Client: The target is putative thioredoxin-2 from Pseudomonadota, or possibly one domain of it: MSSRSAVPPTVPEPDAPTSDNVWVICLCAQWCHQCRDLQPAFSMLRLQQPDVRWVWVDIEDHSEMVEALDIETFPTYMVVADDEVKVLAPGPTNTDVLNHFARMHASSRSGQGLNNPPLWAVFQAIRSWAQGT

The starting minibinder is: QLRALRRLEERLPRSFRRILRRGARMSDEEFLEFMREMRRYFEEALRRGESPDELEDLFKDLVEYARLSGKMTEEVEAELMEIFRAIQRAKRA

Folding the sequences together gives this model.
Amino acid sequence: MSSRSAVPPTVPEPDAPTSDNVWVICLCAQWCHQCRDLQPAFSMLRLQQPDVRWVWVDIEDHSEMVEALDIETFPTYMVVADDEVKVLAPGPTNTDVLNHFARMHASSRSGQGLNNPPLWAVFQAIRSWAQGT
Amino acid sequence: QLRALRRLEERLPRSFRRILRRGARMSDEEFLEFMREMRRYFEEALRRGESPDELEDLFKDLVEYARLSGKMTEEVEAELMEIFRAIQRAKRA
Repeated sequence: MSSRSAVPPTVPEPDAPTSDNVWVICLCAQWCHQCRDLQPAFSMLRLQQPDVRWVWVDIEDHSEMVEALDIETFPTYMVVADDEVKVLAPGPTNTDVLNHFARMHASSRSGQGLNNPPLWAVFQAIRSWAQGT
Repeated sequence: QLRALRRLEERLPRSFRRILRRGARMSDEEFLEFMREMRRYFEEALRRGESPDELEDLFKDLVEYARLSGKMTEEVEAELMEIFRAIQRAKRA
């Protein structure tokens, strides 16, 4: 990306890009068929809900980033908002349900107790990786 | 496919070579039993204190082998998930 255009398209621009304030990270593995089935619909959600940073993490490709997590099944989601990890849990494979799940957790009260240093470090690693790509 | 097979043959006990070479010729039931044997092997290796990092590398080869076999049923996925969890617990210990 060498420069920004001074005159973008004449049509109205879509809503602003995903905010740094809310992240929904899907942790998935290649051996899980539910992950493979979900991935196209997850990509679609990025287009439909650009106010949220939707990130897909393949745990085989990024095992070092997620090593500290206790993952019982896939897909597993990390929702981050207000500088706090709101949830790390298995979650839905239906994107309408996932969108509601994510927004519910993102709006939950601060201080709900998941933001320990190892968990926060995992999010920071994922964020740094996602922003650098 | 051939690379995953060769890496598994090199790193697993020789007793697994015959079953590994069957690959896609296994029935779904035979492949599931093979995966259960693999799970037992990994769990025992971890119990004996073998390196979780080395076992993780072996596990990645097993996943590739299973994917290429065309035998990745829900039951096989469940076995692979348990191996993954066992390795992750050992790495955190």

Consultant: Every structure and binding outcome here is a computed prediction, with no experimental measurement behind it.

Client: The first design puts phenylalanine in place of the binder's Tyr65, which has no regular target contact, and tryptophan in place of Phe84, which lies against the target's Trp31, Ile59 and Phe74. How would engagement change?

Consultant: It is predicted to strengthen, making this the incumbent. Trp84 keeps those neighbours and adds the target's Ile71, while Phe65 stays off the interface. The larger ring plausibly fills this hydrophobic patch better, though the replacements aren't separated.

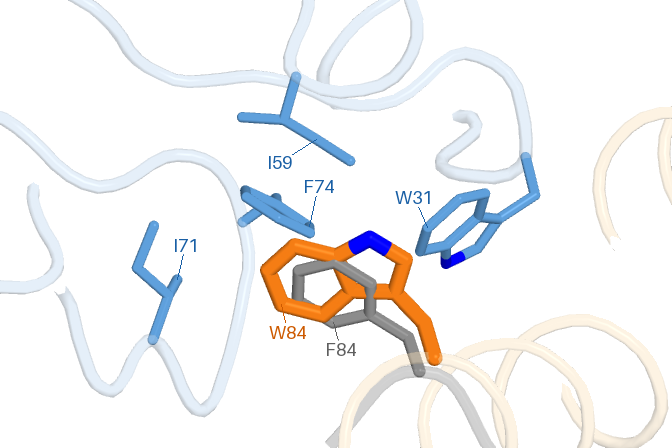
Tryptophan in place of Phe84 beside the target's Trp31, Ile59, Ile71 and Phe74, with the old side chain gray, the new one orange and the target blue. In every panel, a dashed line is a polar contact in that particular model; a bond that most other predictions lack is treated as absent in the text.

Client: Does phenylalanine in place of the binder's Leu80, which touches the target's Trp31, compromise binding?

Consultant: No, it roughly matches the incumbent in the predictions and isn't kept. Phe80 still meets that tryptophan, while the binder's Glu74 loses the target's His33. Extra bulk here seems to buy nothing.

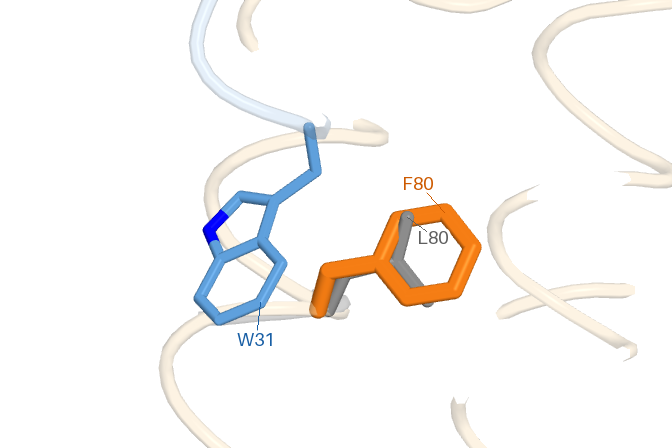
Phenylalanine in place of Leu80, with the target's Trp31.

Client: Next come histidine in place of Glu56, tyrosine in place of Trp84 and phenylalanine in place of Arg85. Glu56 hydrogen-bonds to the target's Ser63, Trp84 sits in the hydrophobic patch, and Arg85 bonds to the target's Glu72 backbone. Is binding preserved, improved or reduced?

Consultant: Reduced, by prediction. His56 bonds to the target's Glu60 instead, Tyr84 loses the target's Ile71, and Phe85 spreads along target residues 71 to 74 without the hydrogen bond. The binder's Lys60 also loses a backbone bond. Any of these could contribute.

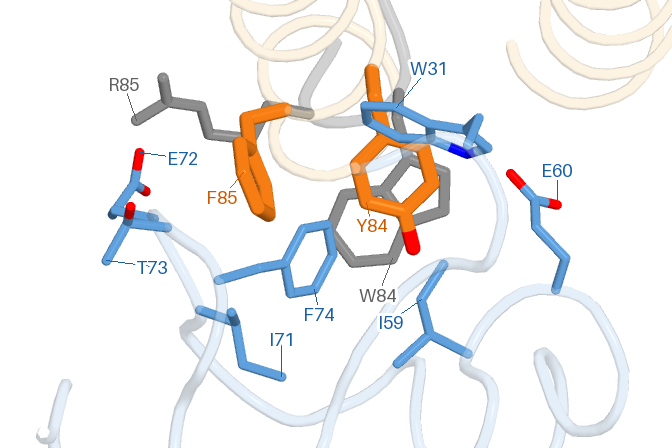
Tyrosine in place of Trp84 and phenylalanine in place of Arg85, among target residues including Trp31, Ile59, Glu72 and Phe74.

Client: Rank methionine in place of the binder's Gln88, which only grazes the target's Glu67, against the incumbent. Which binds more strongly?

Consultant: The variant is predicted to, and becomes the incumbent. Met88 settles against Glu67, the binder's Arg92 gains contact and a backbone bond with that same residue, and Trp84 reaches the target's Ser63. A flexible nonpolar chain probably seats this end of the helix more snugly.

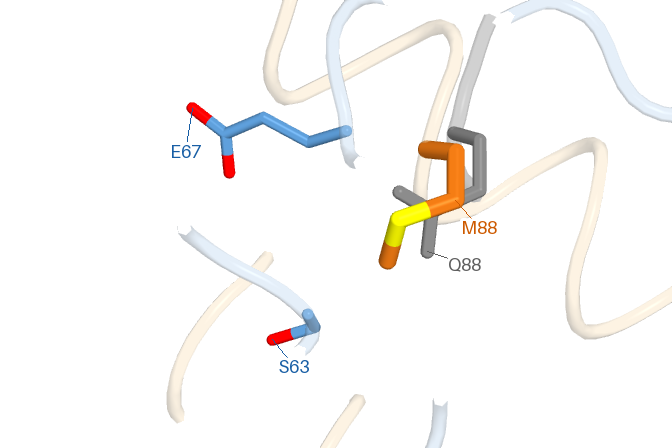
Methionine in place of Gln88, with the target's Ser63 and Glu67.

Client: Now the binder gets alanine in place of Leu2, alanine in place of Val63 and leucine in place of Met72. Leu2 is off the interface, and the others touch the target's Trp31. Will it bind worse?

Consultant: No, better in the model, and all three carry forward. Ala63 and Leu72 still touch Trp31, while the binder's Met81 and Arg85 gain contacts with the target's Ile71. Reshaping the pocket around the tryptophan may improve the fit, but no single replacement can take the credit.

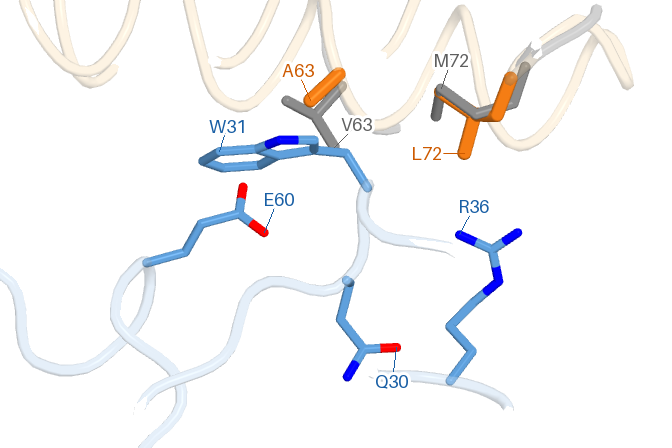
Leucine in place of Met72 and alanine in place of Val63, near the target's Gln30, Trp31, Arg36 and Glu60.

Client: How would alanine in place of both Met38, off the interface, and Leu80, beside the target's Trp31, change the binder's engagement?

Consultant: Predicted engagement is about unchanged, so the incumbent stays. Ala80 still reaches Trp31, suggesting that leucine's full length is dispensable.

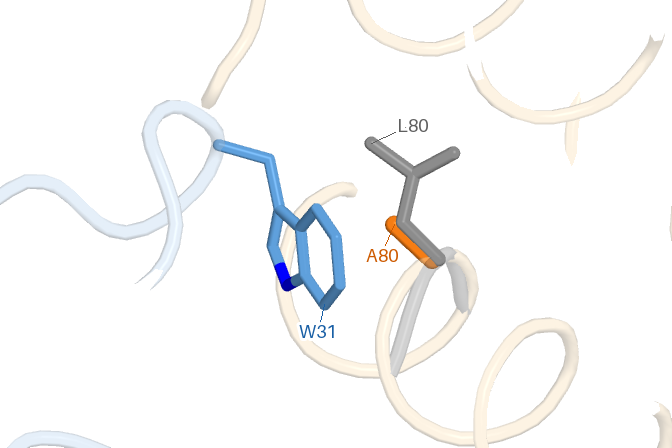
Alanine in place of Leu80, next to the target's Trp31.

Client: Take phenylalanine in place of the binder's Glu74, which brushes the target's His33, and methionine in place of Arg92, which touches the target's Ala68 and bonds to its Glu67 and Leu69 backbones. Do they compromise binding?

Consultant: Yes, severely in the prediction, which finds no reliable docking. Methionine cannot donate arginine's side-chain hydrogen bonds to that loop. That is a likely cause, although Phe74 may share the blame.

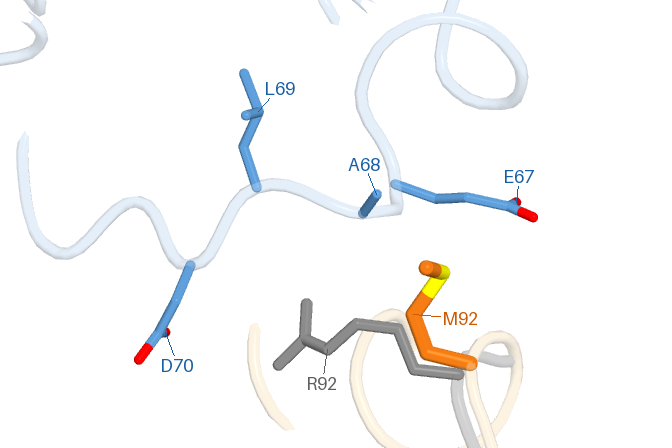
Methionine in place of Arg92, overlaid on the earlier design's pose by the target's Glu67, Ala68, Leu69 and Asp70.

Client: The binder's Lys60 bonds to the target's Glu60 backbone. Its Glu77 touches the target's Trp31 and Cys32 and bonds to both backbone and side chain of the target's His33. What becomes of binding with leucine in place of Lys60 and valine in place of Glu77?

Consultant: It is predicted to fall sharply, leaving the binder's placement uncertain. Neither new side chain can hydrogen-bond, so two polar anchors presumably go at once.

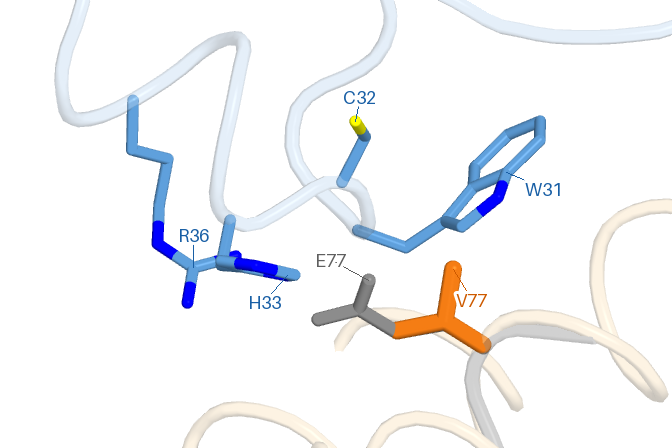
Valine in place of Glu77, overlaid on the earlier design's pose by the target's Trp31, Cys32, His33 and Arg36.

Client: The binder's Trp84 rests against the target's Trp31, Ile59 and Ser63. Which binds more strongly, the incumbent or a design with valine in place of Trp84?

Consultant: The incumbent, by a wide computed margin, and the variant has no dependable binding mode. Valine is hydrophobic too, but probably far too small to cover this patch.

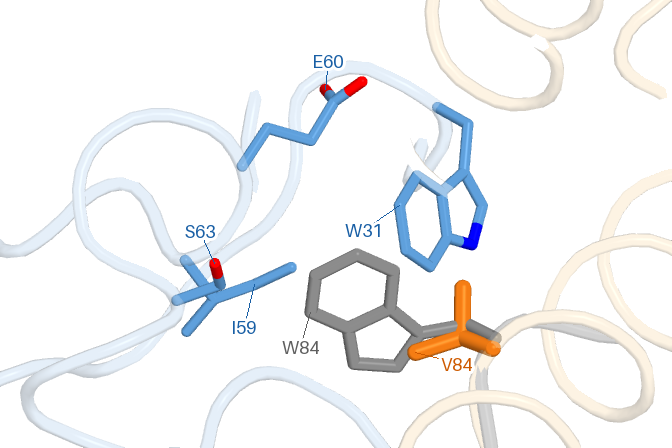
Valine in place of Trp84, overlaid on the earlier design's pose by the target's Trp31, Ile59, Glu60 and Ser63.

Client: Is the binder going to do worse with threonine in place of Ile19 and alanine in place of both Met26 and Leu80? Only Leu80 touches the target, at Trp31.

Consultant: No, it is expected to bind about equally, and nothing is kept. Thr19 and Ala26 stay off the interface, and Ala80 again maintains the contact with Trp31.

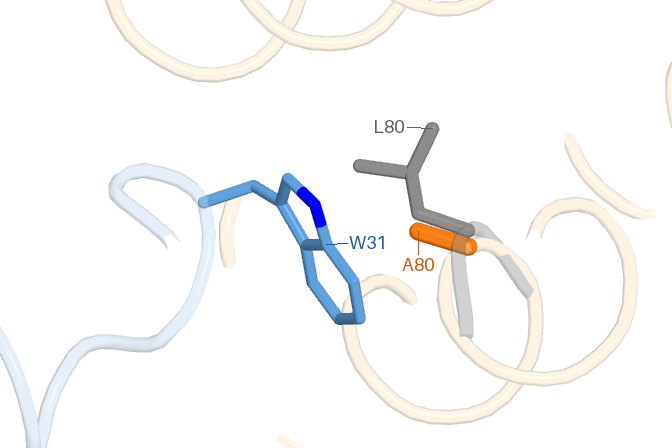
Alanine in place of Leu80, shown with the target's Trp31.

Client: How would lysine in place of the binder's Leu80, that same neighbour of the target's Trp31, change engagement?

Consultant: Modelled engagement weakens greatly. Lys80 touches Trp31 and even bonds to its backbone, but the binder's Leu72 leaves that residue, and its Glu56 and Lys60 lose their hydrogen bonds. The binder's Arg67 also comes near the target's like-charged Arg36. Since alanine and phenylalanine are tolerated, charge is a likelier problem than size.

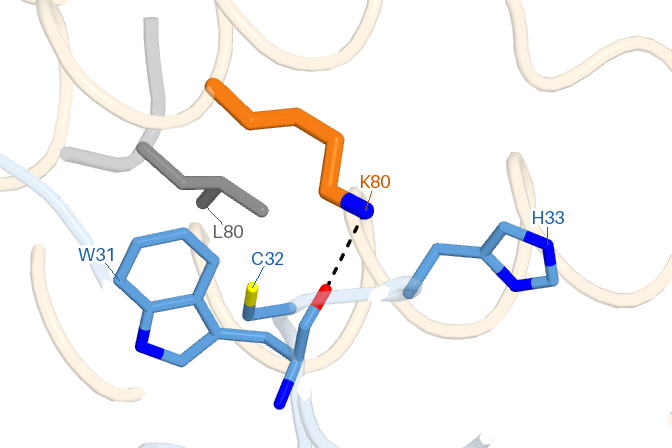
Lysine in place of Leu80, with the target's Trp31, Cys32 and His33.

Client: Does aspartate in place of Ser51, in a binder loop away from the interface, compromise binding?

Consultant: No, predicted binding is about level, and the incumbent stands. Asp51 doesn't engage the target either, so its charge probably matters little.

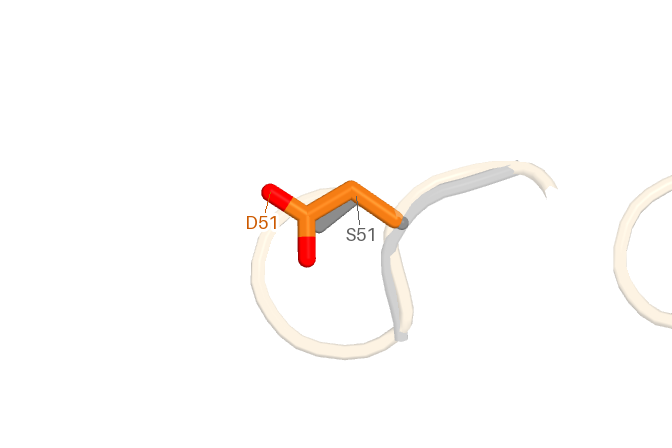
Aspartate in place of Ser51, with no target residue near enough to draw.

Client: The binder's Met81 nestles among the target's Trp31, Ile71, Glu72, Thr73 and Phe74. Is binding preserved, improved or reduced with phenylalanine in place of Met81?

Consultant: Reduced, according to the model. Phe81 loses Ile71, and the binder's Arg85 gives up its salt bridge to the target's Asp70 and its hold on Ile71 and Glu72. A rigid ring seems to follow this loop less well than flexible methionine.

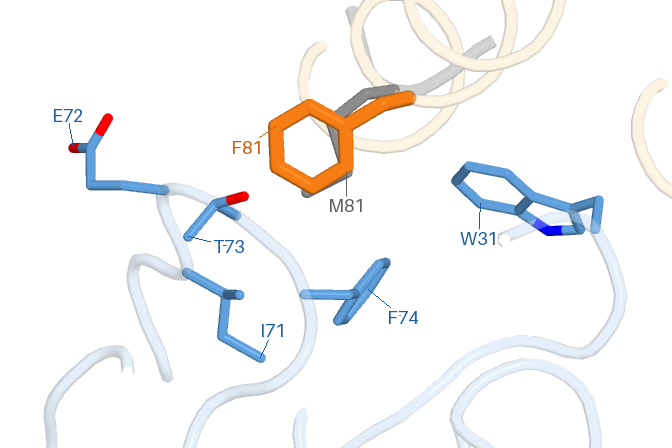
Phenylalanine in place of Met81, among the target's Trp31, Ile71, Glu72, Thr73 and Phe74.

Client: Rank tyrosine in place of Phe59 plus arginine in place of Glu77 against the incumbent. Both old residues touch the target's Trp31, and Glu77 also bonds to its His33.

Consultant: The incumbent is predicted to be far stronger, with no trustworthy arrangement for the variant. Arginine cannot accept glutamate's hydrogen bonds and brings positive charge near the target's Arg36. Tyrosine's hydroxyl might also disturb the pocket.

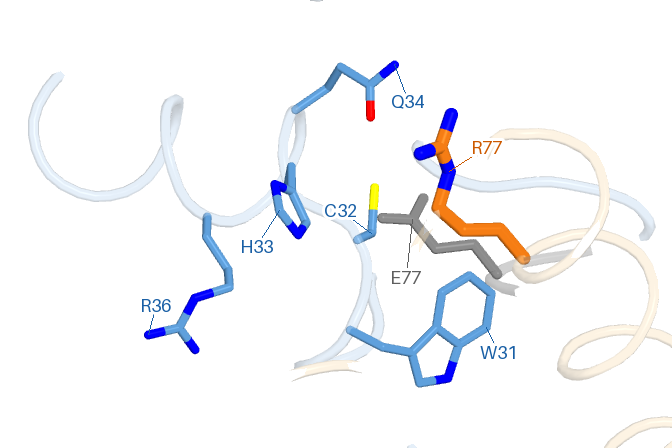
Arginine in place of Glu77, near the target's Trp31, Cys32, His33, Gln34 and Arg36.

Client: What about asparagine in place of Glu77, the partner of the target's His33, and aspartate in place of Arg85, which pairs with the target's Asp70? Will that design bind worse?

Consultant: Yes, much worse by prediction, and its position on the target is unresolved. Asparagine is shorter than glutamate and neutral, while Asp85 would face the target's acidic Asp70 and Glu72. Either could be enough.

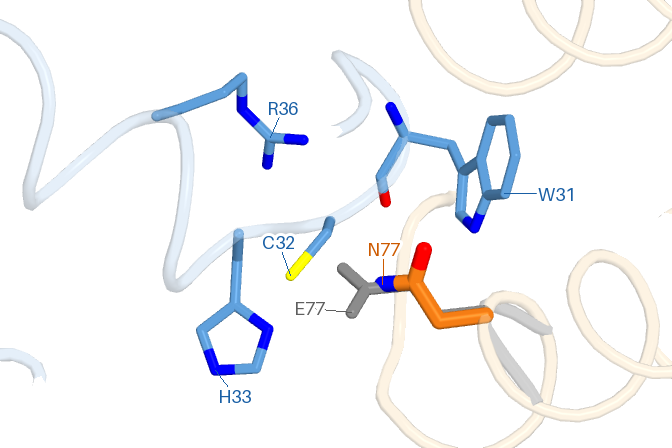
Asparagine in place of Glu77, overlaid on the earlier design's pose by the target's Trp31, Cys32, His33 and Arg36.

Client: The binder's Lys91 forms a salt bridge with the target's Glu67. How would threonine in place of Lys91 change engagement?

Consultant: It weakens drastically in the computation, with no convincing complex. Threonine has neither the reach nor the charge for that pairing, which suggests the salt bridge is important.

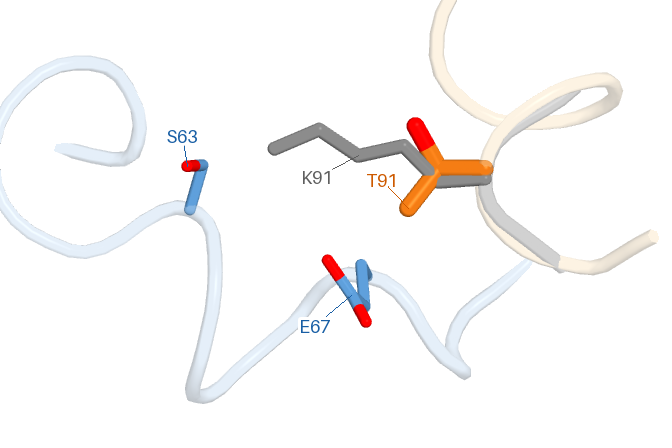
Threonine in place of Lys91, overlaid on the earlier design's pose by the target's Ser63 and Glu67.

Client: Do phenylalanine in place of Tyr41, arginine in place of Glu64 and asparagine in place of Ser69 compromise binding? None of these binder residues regularly meets the target.

Consultant: No, the design is predicted to roughly match the incumbent, which stays. The new side chains also lie outside the interface, which probably explains the tolerance.

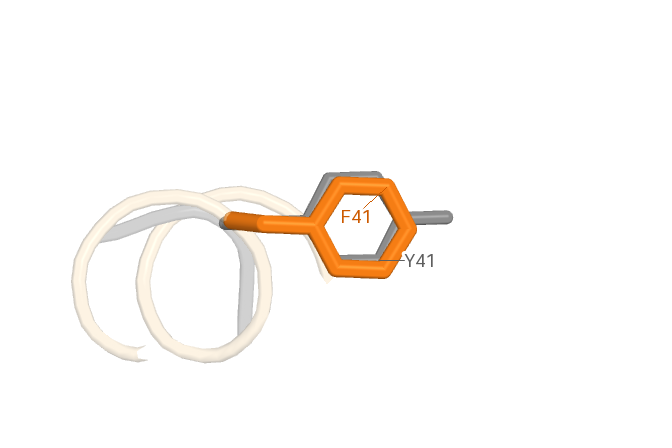
Phenylalanine in place of Tyr41, with no target residue within drawing range.

Client: Consider glutamine in place of both Glu56 and Arg92, and aspartate in place of Glu77. The old residues bond to the target's Ser63, its Glu67 and Leu69, and its His33, respectively. Is binding preserved, improved or reduced?

Consultant: Greatly reduced, the model says. Gln56 keeps its bond, but Gln92 holds only the Glu67 backbone. Asp77 retains Cys32 and the His33 backbone on the target while losing Trp31 and the histidine's side chain. The binder's Arg85 and Lys91 lose contacts too. Shorter side chains may fall short even with similar chemistry, though the effects can't be separated.

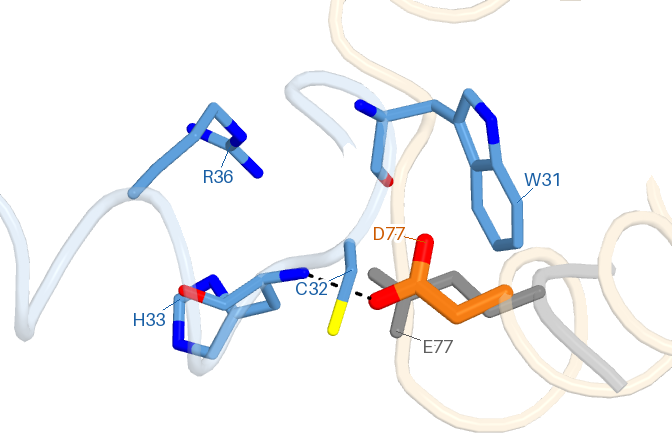
Aspartate in place of Glu77, with the target's Trp31, Cys32, His33 and Arg36.

Client: Which design is best overall?

Consultant: The one carrying Ala2, Ala63, Phe65, Leu72, Trp84 and Met88. It is predicted to bind far better than the start, with a confidently modelled interface: QARALRRLEERLPRSFRRILRRGARMSDEEFLEFMREMRRYFEEALRRGESPDELEDLFKDLAEFARLSGKLTEEVEAELMEIWRAIMRAKRA

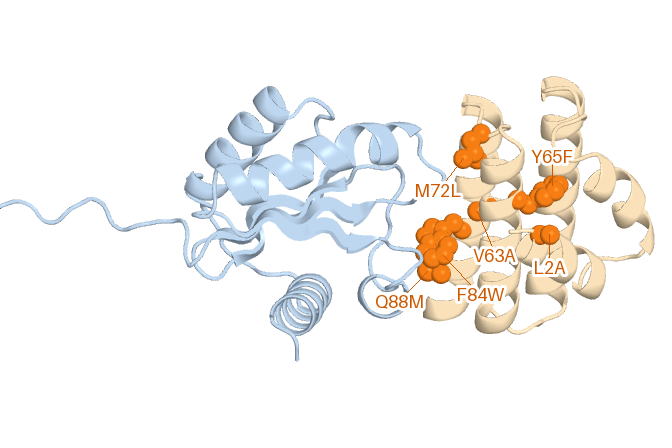
The whole final complex, with the target pale blue, the binder pale orange and side chains that differ from the start as orange spheres.

Client: What does this target want from a binder?

Consultant: The predictions favor a nonpolar pocket around the target's Trp31, formed by the binder's Phe59, Ala63, Leu72, Leu80, Met81 and Trp84. They favor a large aromatic at binder position 84 and flexible methionines at 81 and 88, while 80 accepts small or large nonpolar side chains.

Around that core, they favor Glu77 facing the target's His33, and long positive side chains at 85, 91 and 92 along the target's acidic stretch from Glu67 to Glu72. The binder's Glu56 and Lys60 add hydrogen bonds. Of these polar positions, only 91 is changed alone, so the case for the others is less direct.

Avoid lysine at 80, phenylalanine at 81, a small residue at 84, and shortening the polar anchors or removing their charge.